# Substitutions in a minibinder against a Pristionchus ACB domain protein

The target was an ACB (acyl-CoA-binding) domain-containing protein from the nematode Pristionchus, possibly represented by a single domain.

Target sequence: MPPQGSSEVVPQQEIVADFTDDQLDRAFAAFAKFTQMLPKDGPVQTPVGEQLETYALYKQATIGPCNTPKPSLMHPILRLMWNAWNKLGNMTKREAKRTYVENFIKRTERNYEKHHKDLPAWMADKKYEGVKTFVKERREDFGITYMHTPQGLKEVSIVGKEIGFEL

The site combined helices and loops, and the binder was an 86-residue miniprotein.

Starting binder: EEETEEEEEEELELIRELFVYYFKYLVNIFIEKFPTDDESRRIVRKIHKEFVKKMKGAKTIEEAEDIFDEILEKLLEFFFFYFPFF

Folding the sequences together gives this model.
């Protein structure tokens, strides 16, 4: 009764693991830059824990394991950011990039599911023109974004839809 | 040796007091910065009471710092704080 070769179900958590180093580097760079460019006063509120994790993964992916001393109590916000980075321990740069990319995909999918009817109107605000231009210039990088589906890995342009981008 | 332990215990109590004072200072800043109604003030007081209670139980400086960081994160979540990073 073994499902011999007939079942090509790919475990969802392994999809990003099949990226070439170049594919992973490009996705990471594009998603990180998009996150950095996104206006901070937007209508979608990201939980503090997710914000801290996103920051921590970025530091881990670019620098590696936390290598700075813990900030003093006079800098309480910097301390929380440091704690999140330090908690990642010896996670490798490649592991951090993969997790960053996976979390970006999940977060954008969740935000789309919750807000898809409002996103086009929200993204019409001129403060998003810079990020829209960046996405247009990097279409291929954002078009390589993968989604977990019941049918397996799908290559989709999630961010375009989720920011009201008209193709 | 005994004086070292007594000295460390005195330092811990001072640090607990500084944490309580500093956290109250931060709470007041957030209340002034954000519009608050009676419900919001009640929730913030509850978070503050949790902080004081946990801090009284801290037995090391490291534990006190962990409590400070933990409860500060809870406060920031209530105000939907957005971290200024990258």
């Amino acid at each position: 009764m073994p499902p011999q070769g007939s079942s090509e179900v790919v475990p969802q958590q392994e999809i990003v693991a099949d990226f070439t180093d170049d594919q992973l580097d490009r996705a990471f760079a594009a998603f990180a830059k998009f996150t950095q460019m996104l206006p901070k006063d937007g209508p979608v509120q990201t939980p503090v824990g997710e914000q801290l994790e996103t920051y921590a993964l970025y530091k881990q992916a670019t620098i590696g394991p936390c290598n700075t001393p813990k900030p003093s109590l006079m800098h309480p916000i910097l301390r929380l950011m440091w704690n999140a980075w330090n908690k990642l321990g010896n996670m490798t740069k490649r592991e951090a990039k993969r997790t960053y990319v996976e979390n970006f995909i999940k977060r954008t999918e969740r935000n789309y599911e919750k807000h898809h009817k409002d996103l086009p109107a929200w993204m019409a605000d001129k403060k998003y023109e810079g990020v829209k231009t960046f996405v247009k210039e990097r279409r291929e990088d954002f078009g390589i974004t993968y989604m977990h589906t019941p049918q397996g890995l799908k290559e989709v342009s999630i961010v375009g839809k989720e920011i009201g981008f008209e193709l | 040796e005994e004086e070292t332990e007594e000295e460390e215990e005195e330092e811990l109590e001072l640090i607990r007091e500084l944490f309580v004072y500093y956290f109250k200072y931060l709470v007041n800043i957030f209340i002034e910065k954000f519009p608050t109604d009676d419900e919001s003030r009640r929730i913030v007081r509850k978070i503050h009471k949790e902080f004081v209670k946990k801090m009284k139980g801290a037995k090391t400086i490291e534990e006190a710092e962990d409590i400070f960081d933990e409860i500060l994160e809870k406060l920031l979540e209530f105000f939907f704080f957005y971290f200024p990073f990258f």

Binder helices 1 and 3 met the target around Leu73, Pro76 and Arg79, while an aromatic C-terminal loop reached the target's Gln45, Gln51 and Tyr55. All structures and effects came from computation, not from experimental measurement.

## Helix 3 and the target's polar residues

The first mutant changed aspartate 69 to leucine and glutamate 77 to leucine. The aspartate had formed salt bridges with target Lys70 and Arg79, hydrogen-bonded to Asn83 and touched Leu80. The glutamate had lain against target Val48 and bonded to its backbone. Predicted binding was greatly reduced, and no reliable complex emerged. Leucine cannot replace these polar side-chain interactions, although either substitution could have been responsible.

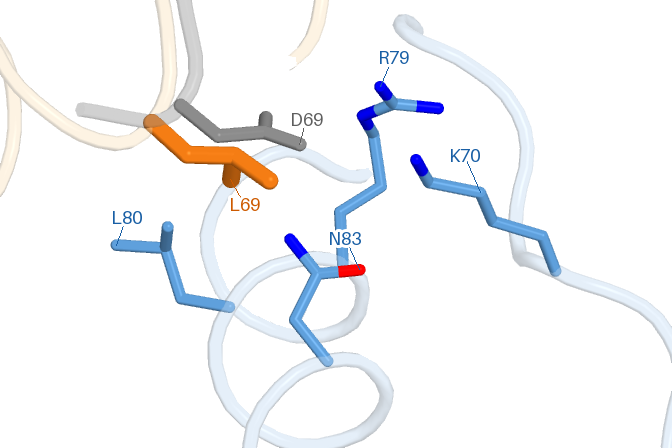
Aspartate 69 to leucine, overlaid on the earlier pose near target Lys70, Arg79 and Asn83, with the old side chain gray, the new one orange and target residues blue. These views use one predicted model apiece and draw its polar contacts as dashes; the text goes by what most predictions agree on, which may be fewer bonds.

Next came aspartate 69 to tryptophan, with phenylalanine 81 to serine. The phenylalanine had packed against target Ile77 and made a backbone hydrogen bond to Gln51. This mutant ranked far worse than the start, and its placement was uncertain. Losing the charge, the aromatic packing or both may explain this.

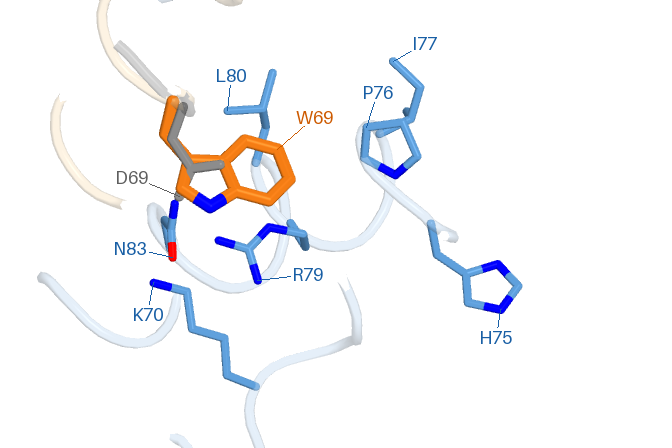
Aspartate 69 to tryptophan, overlaid on the earlier pose near target Lys70, Arg79 and Asn83.

Phenylalanine 68 to tyrosine altered a ring resting on target Leu73. Predicted affinity was lower, with no dependable binding geometry. The added hydroxyl may be awkward to accommodate beside this nonpolar side chain.

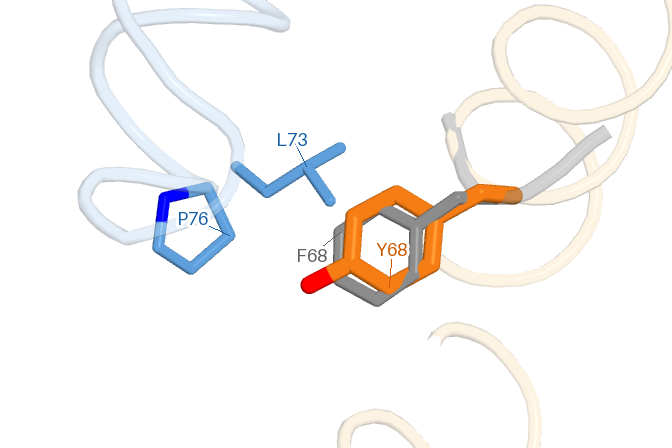
Phenylalanine 68 to tyrosine, beside target Leu73 and Pro76.

## The C-terminal loop and the hydrophobic patch

Phenylalanine 80 to asparagine replaced a loop residue that lay against target Gln45. Predicted binding was greatly improved, and the mutant became the running best. Asn80 only grazed the glutamine, while binder Tyr82 gained packing and a hydrogen bond to the backbone of target Thr46, and binder Phe86 left target Tyr55. A small polar residue may suit these polar surroundings and let the loop settle differently.

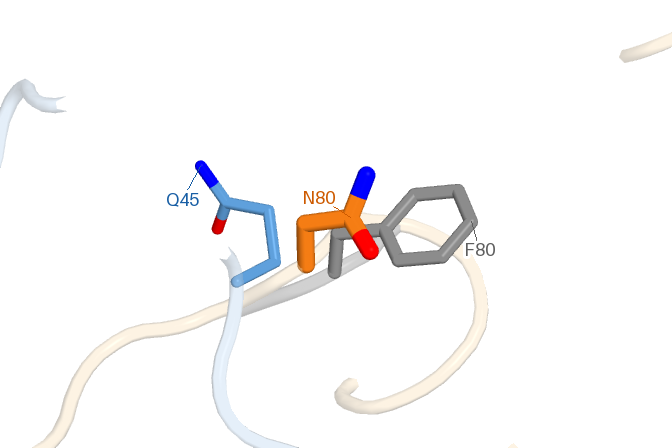
Phenylalanine 80 to asparagine, beside target Gln45.

Leucine 72 to phenylalanine was then paired with phenylalanine 83 to isoleucine. The leucine had touched target Pro76 and Leu80. The phenylalanine had covered target Val48, Gln51, Leu52, Ile77, Leu80 and Met81. The pair ranked better and was carried forward.

Phe72 added target Ile77 to the leucine's contacts, while Ile83 retained packing on target Leu52 and Met81 and a backbone bond to Gln51. Binder Asn80 now hydrogen-bonded to target Gln45, Leu76 moved from target Ile77 to Val48, and Tyr82 lost target Thr46. Shifting bulk from loop to helix may have fitted this patch better, but neither substitution was tested alone.

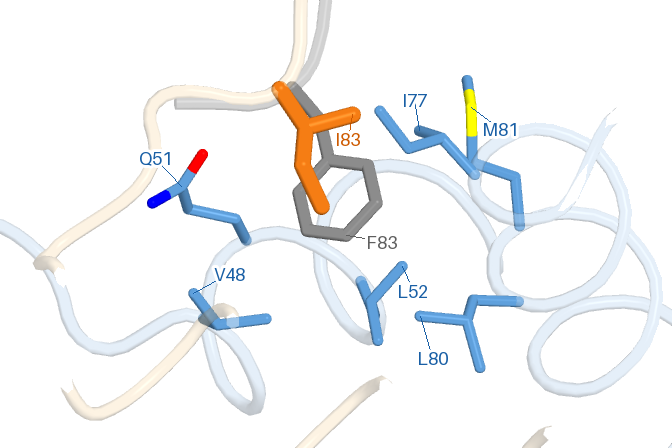
Phenylalanine 83 to isoleucine, among target Val48, Gln51, Leu52, Ile77, Leu80 and Met81.

Another mutant changed phenylalanine 19 to methionine, at a contact with target Leu73, and returned isoleucine 83 to phenylalanine, beside target Leu52 and Met81. Predicted affinity was essentially unchanged, and the running best stayed. Met19 still touched the leucine and Phe83 regained its broad footprint, but binder Asn80 lost its hydrogen bond. Both positions appeared to accept more than one hydrophobic shape.

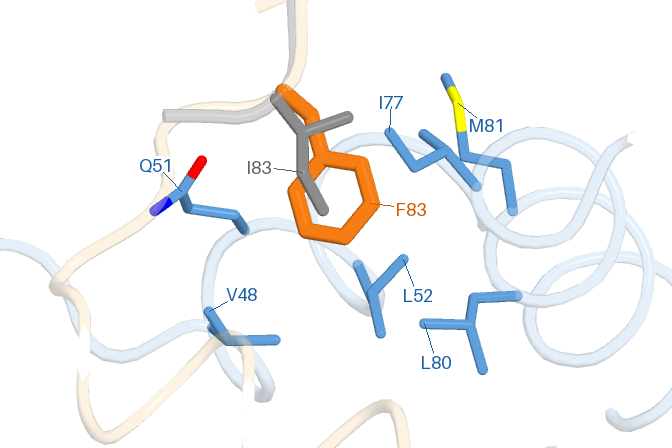
Isoleucine 83 to phenylalanine, among target Val48, Gln51, Leu52, Ile77, Leu80 and Met81.

## Contacts around target Val48 and Leu73

Tyrosine 22 to phenylalanine was combined with glutamate 77 to serine. The tyrosine had hydrogen-bonded to the backbone of target Leu73. The glutamate had packed on target Pro47 and Val48 and bonded to the valine's backbone. The mutant ranked level with the running best and was not kept. Phe22 lay against the leucine and Ser77 scarcely reached the valine, suggesting that neither hydrogen bond was essential.

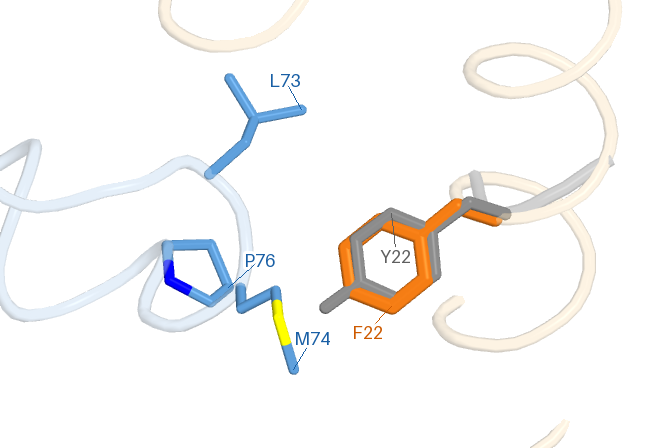
Tyrosine 22 to phenylalanine, near target Leu73, Met74 and Pro76.

Phenylalanine 19 to tyrosine, against target Leu73, was tried with glutamate 77 to alanine, against target Pro47 and Val48. Predicted affinity was much lower, and the binder could not be placed with confidence. Since a small serine had been tolerated at 77, the new hydroxyl at 19 was a plausible cause, but alanine's lack of polarity could also have mattered.

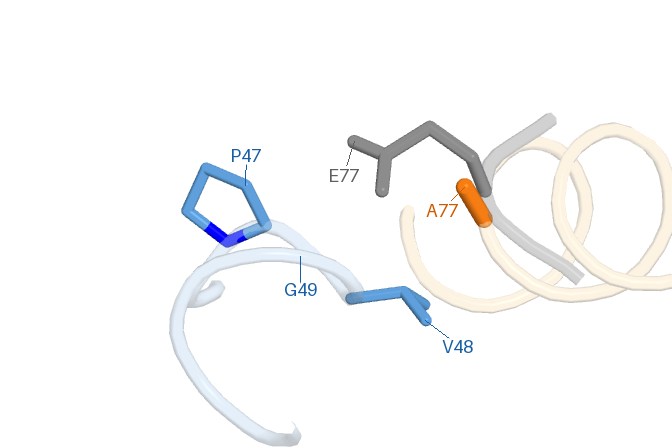
Glutamate 77 to alanine, overlaid on the earlier pose near target Pro47, Val48 and Gly49.

Glutamate 77 to phenylalanine, at the same Pro47 and Val48 contact, accompanied phenylalanine 86 to leucine, at a terminus that only brushed target Lys59. The result ranked far worse. Phe77 kept the proline contact but lost the valine, and Leu86 lightly touched target Tyr55. Binder Glu65 gained a salt bridge to target Arg79. A bulky nonpolar ring may fit poorly beside the valine's backbone, although its effect was not isolated.

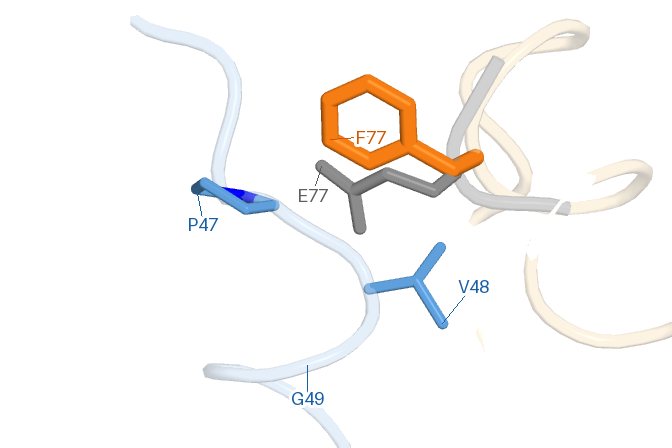
Glutamate 77 to phenylalanine, near target Pro47, Val48 and Gly49.

Phenylalanine 68 to tyrosine, on target Leu73, was revisited with isoleucine 83 to proline, where the isoleucine had engaged target Gln51, Leu52 and Met81. Predicted binding was sharply reduced. Tyr68 hydrogen-bonded to the backbone of target Leu73 while binder Tyr22 lost that bond. Pro83 made only glancing contacts, and binder Phe72 lost target Ile77 and Leu80, despite new salt bridges from binder Glu65. Proline lacks a backbone NH and restricts the loop, which probably added to the cost already seen for Tyr68.

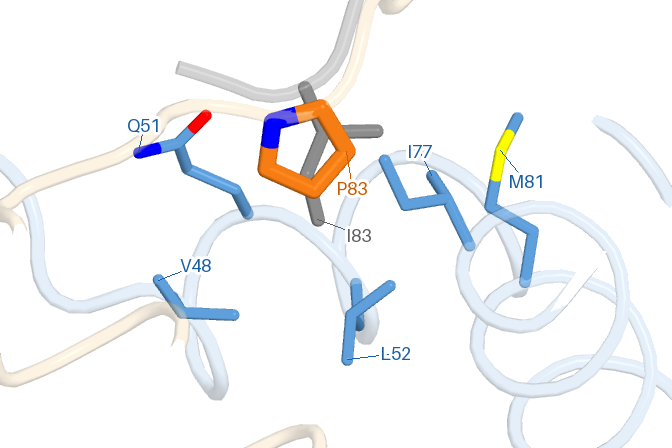
Isoleucine 83 to proline, near target Gln51, Leu52, Ile77 and Met81.

## The flank of helix 3 and the C-terminus

Isoleucine 31 to leucine, at a position without steady target contact, came with glutamate 73 to glutamine, against target Leu52 and Leu80. Predicted affinity stayed about the same, and neither was retained. Leu31 remained off the interface and Gln73 kept both contacts, although binder Glu77 lost target Pro47. Position 73 probably contributed through its carbon chain more than its charge.

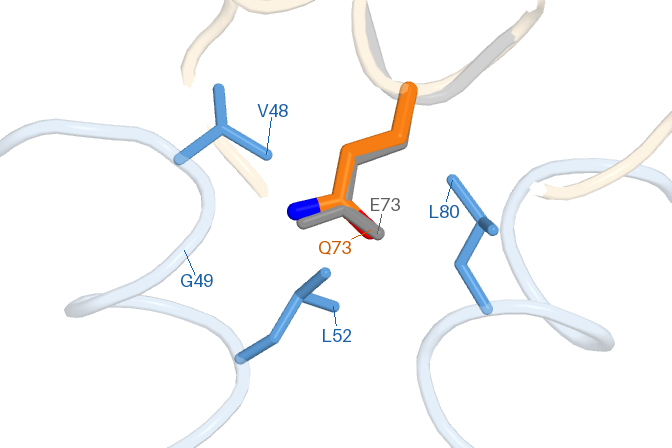
Glutamate 73 to glutamine, near target Val48, Leu52 and Leu80.

Phenylalanine 86 to valine shortened the terminal residue that had grazed target Lys59. The ranking hardly moved, so the running best stood. Val86 packed against target Tyr55, but a large ring seemed unnecessary here.

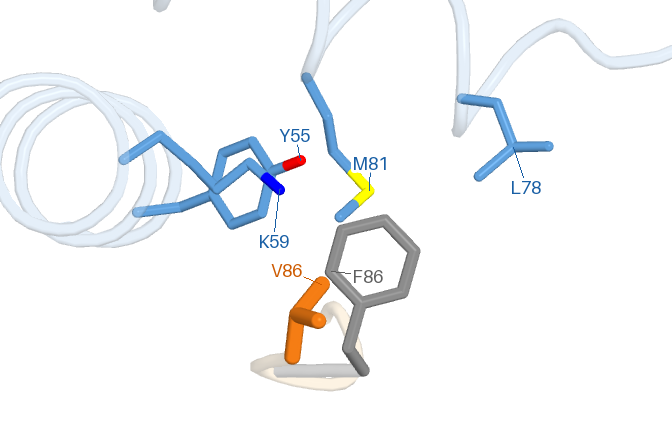
Phenylalanine 86 to valine, near target Tyr55 and Lys59.

Phenylalanine 81 to tyrosine was joined by tyrosine 82 to valine. The phenylalanine had packed on target Ile77 and made a backbone bond to Gln51, and the tyrosine had rested on target Lys40. Predicted affinity was higher, making this the running best. Tyr81 preserved both interactions, whereas Val82 only skimmed target Lys40 and Gln51. The contacts did not explain the gain or assign it to either substitution.

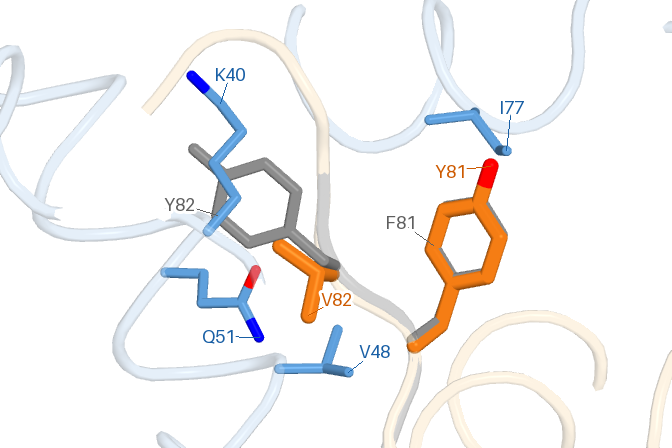
Phenylalanine 81 to tyrosine and tyrosine 82 to valine, near target Lys40, Val48, Gln51 and Ile77.

## The surface around target Met74 and Arg79

Tyrosine 22 to phenylalanine, now alone, removed the hydroxyl bonded to the backbone of target Leu73. Predicted binding was unchanged, and tyrosine was kept. Phe22 settled against target Met74, so nonpolar packing may have offset the lost bond.

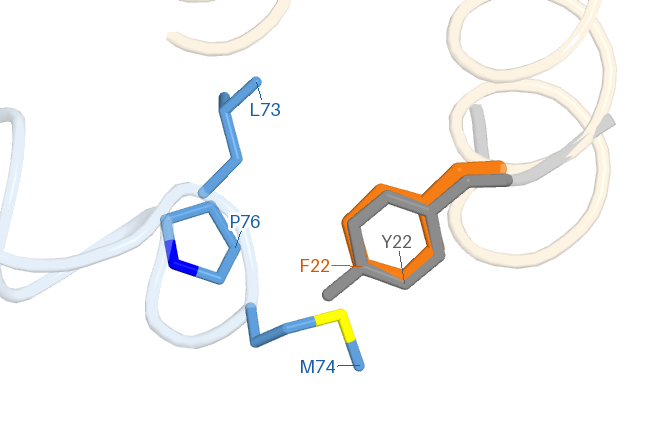
Tyrosine 22 to phenylalanine, near target Leu73, Met74 and Pro76.

Valine 44 to isoleucine, which lay away from steady target contact, was paired with aspartate 69 to glutamate, the partner of target Arg79 and Asn83. The mutant ranked about the same and was set aside. Ile44 stayed off the interface. Glu69 kept both polar interactions and packed on target Arg79 and Leu80, while binder Glu73 lost target Leu52 and Leu80. The carboxylate appeared to matter more than side-chain length.

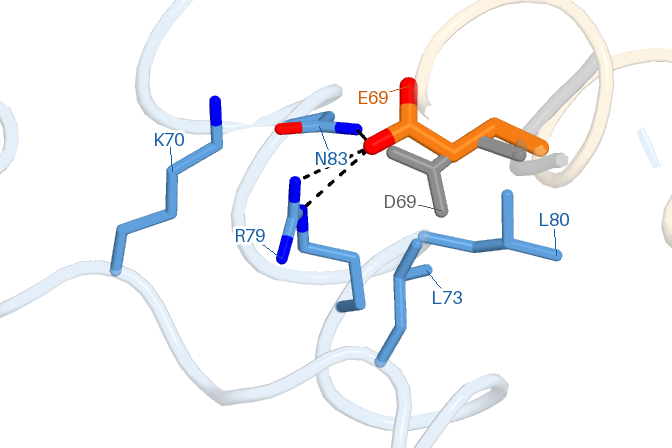
Aspartate 69 to glutamate, near target Lys70, Arg79, Leu80 and Asn83.

Leucine 18 to phenylalanine enlarged a helix 1 residue with no consistent target contact. Predicted affinity showed no real change, and the substitution was not adopted. Phe18 reached target Met74, but this contact was perhaps too peripheral to help.

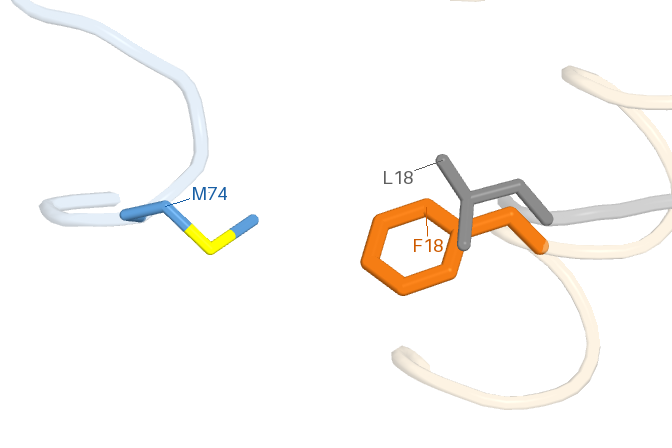
Leucine 18 to phenylalanine, beside target Met74.

## The resulting interface

The best design overall carried Phe72, Asn80, Tyr81, Val82 and Ile83. It ranked far better than the start and had a confidently predicted interface.

Best binder: EEETEEEEEEELELIRELFVYYFKYLVNIFIEKFPTDDESRRIVRKIHKEFVKKMKGAKTIEEAEDIFDEIFEKLLEFFNYVIPFF

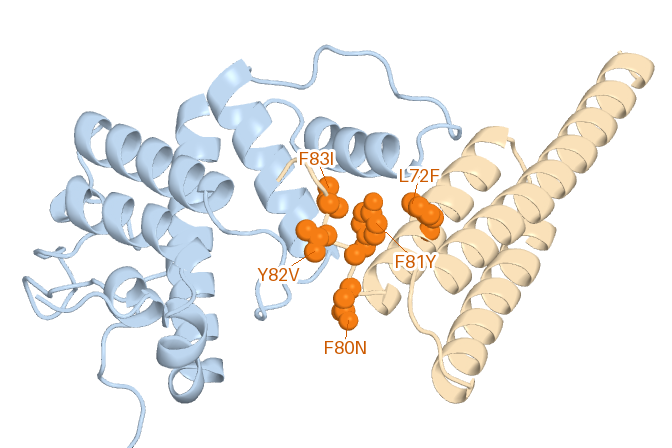
The whole final complex, with the target pale blue, the binder pale orange and side chains differing from the start as orange spheres.

The predictions favored hydrophobic coverage of target Leu52, Pro76, Ile77, Leu80 and Met81, supplied by binder Phe72, Tyr81 and Ile83, with phenylalanine apparently also acceptable at 83. They favored backbone bonds from binder positions 81 and 83 to target Gln51, an acid at 69 facing target Arg79 and Asn83, and nonpolar residues at 19 and 68 against target Leu73. The clearest single gain came from replacing the ring at binder position 80 with a small polar asparagine beside target Gln45. Glutamate or serine appeared suitable at binder position 77, and positions 18, 22, 73 and 86 tolerated modest changes.

The predictions argued against tyrosine at binder position 68 and phenylalanine at 80. On the weaker evidence of paired substitutions, they also disfavored nonpolar residues at 69 or 77, tyrosine at 19, serine at 81 and proline at 83.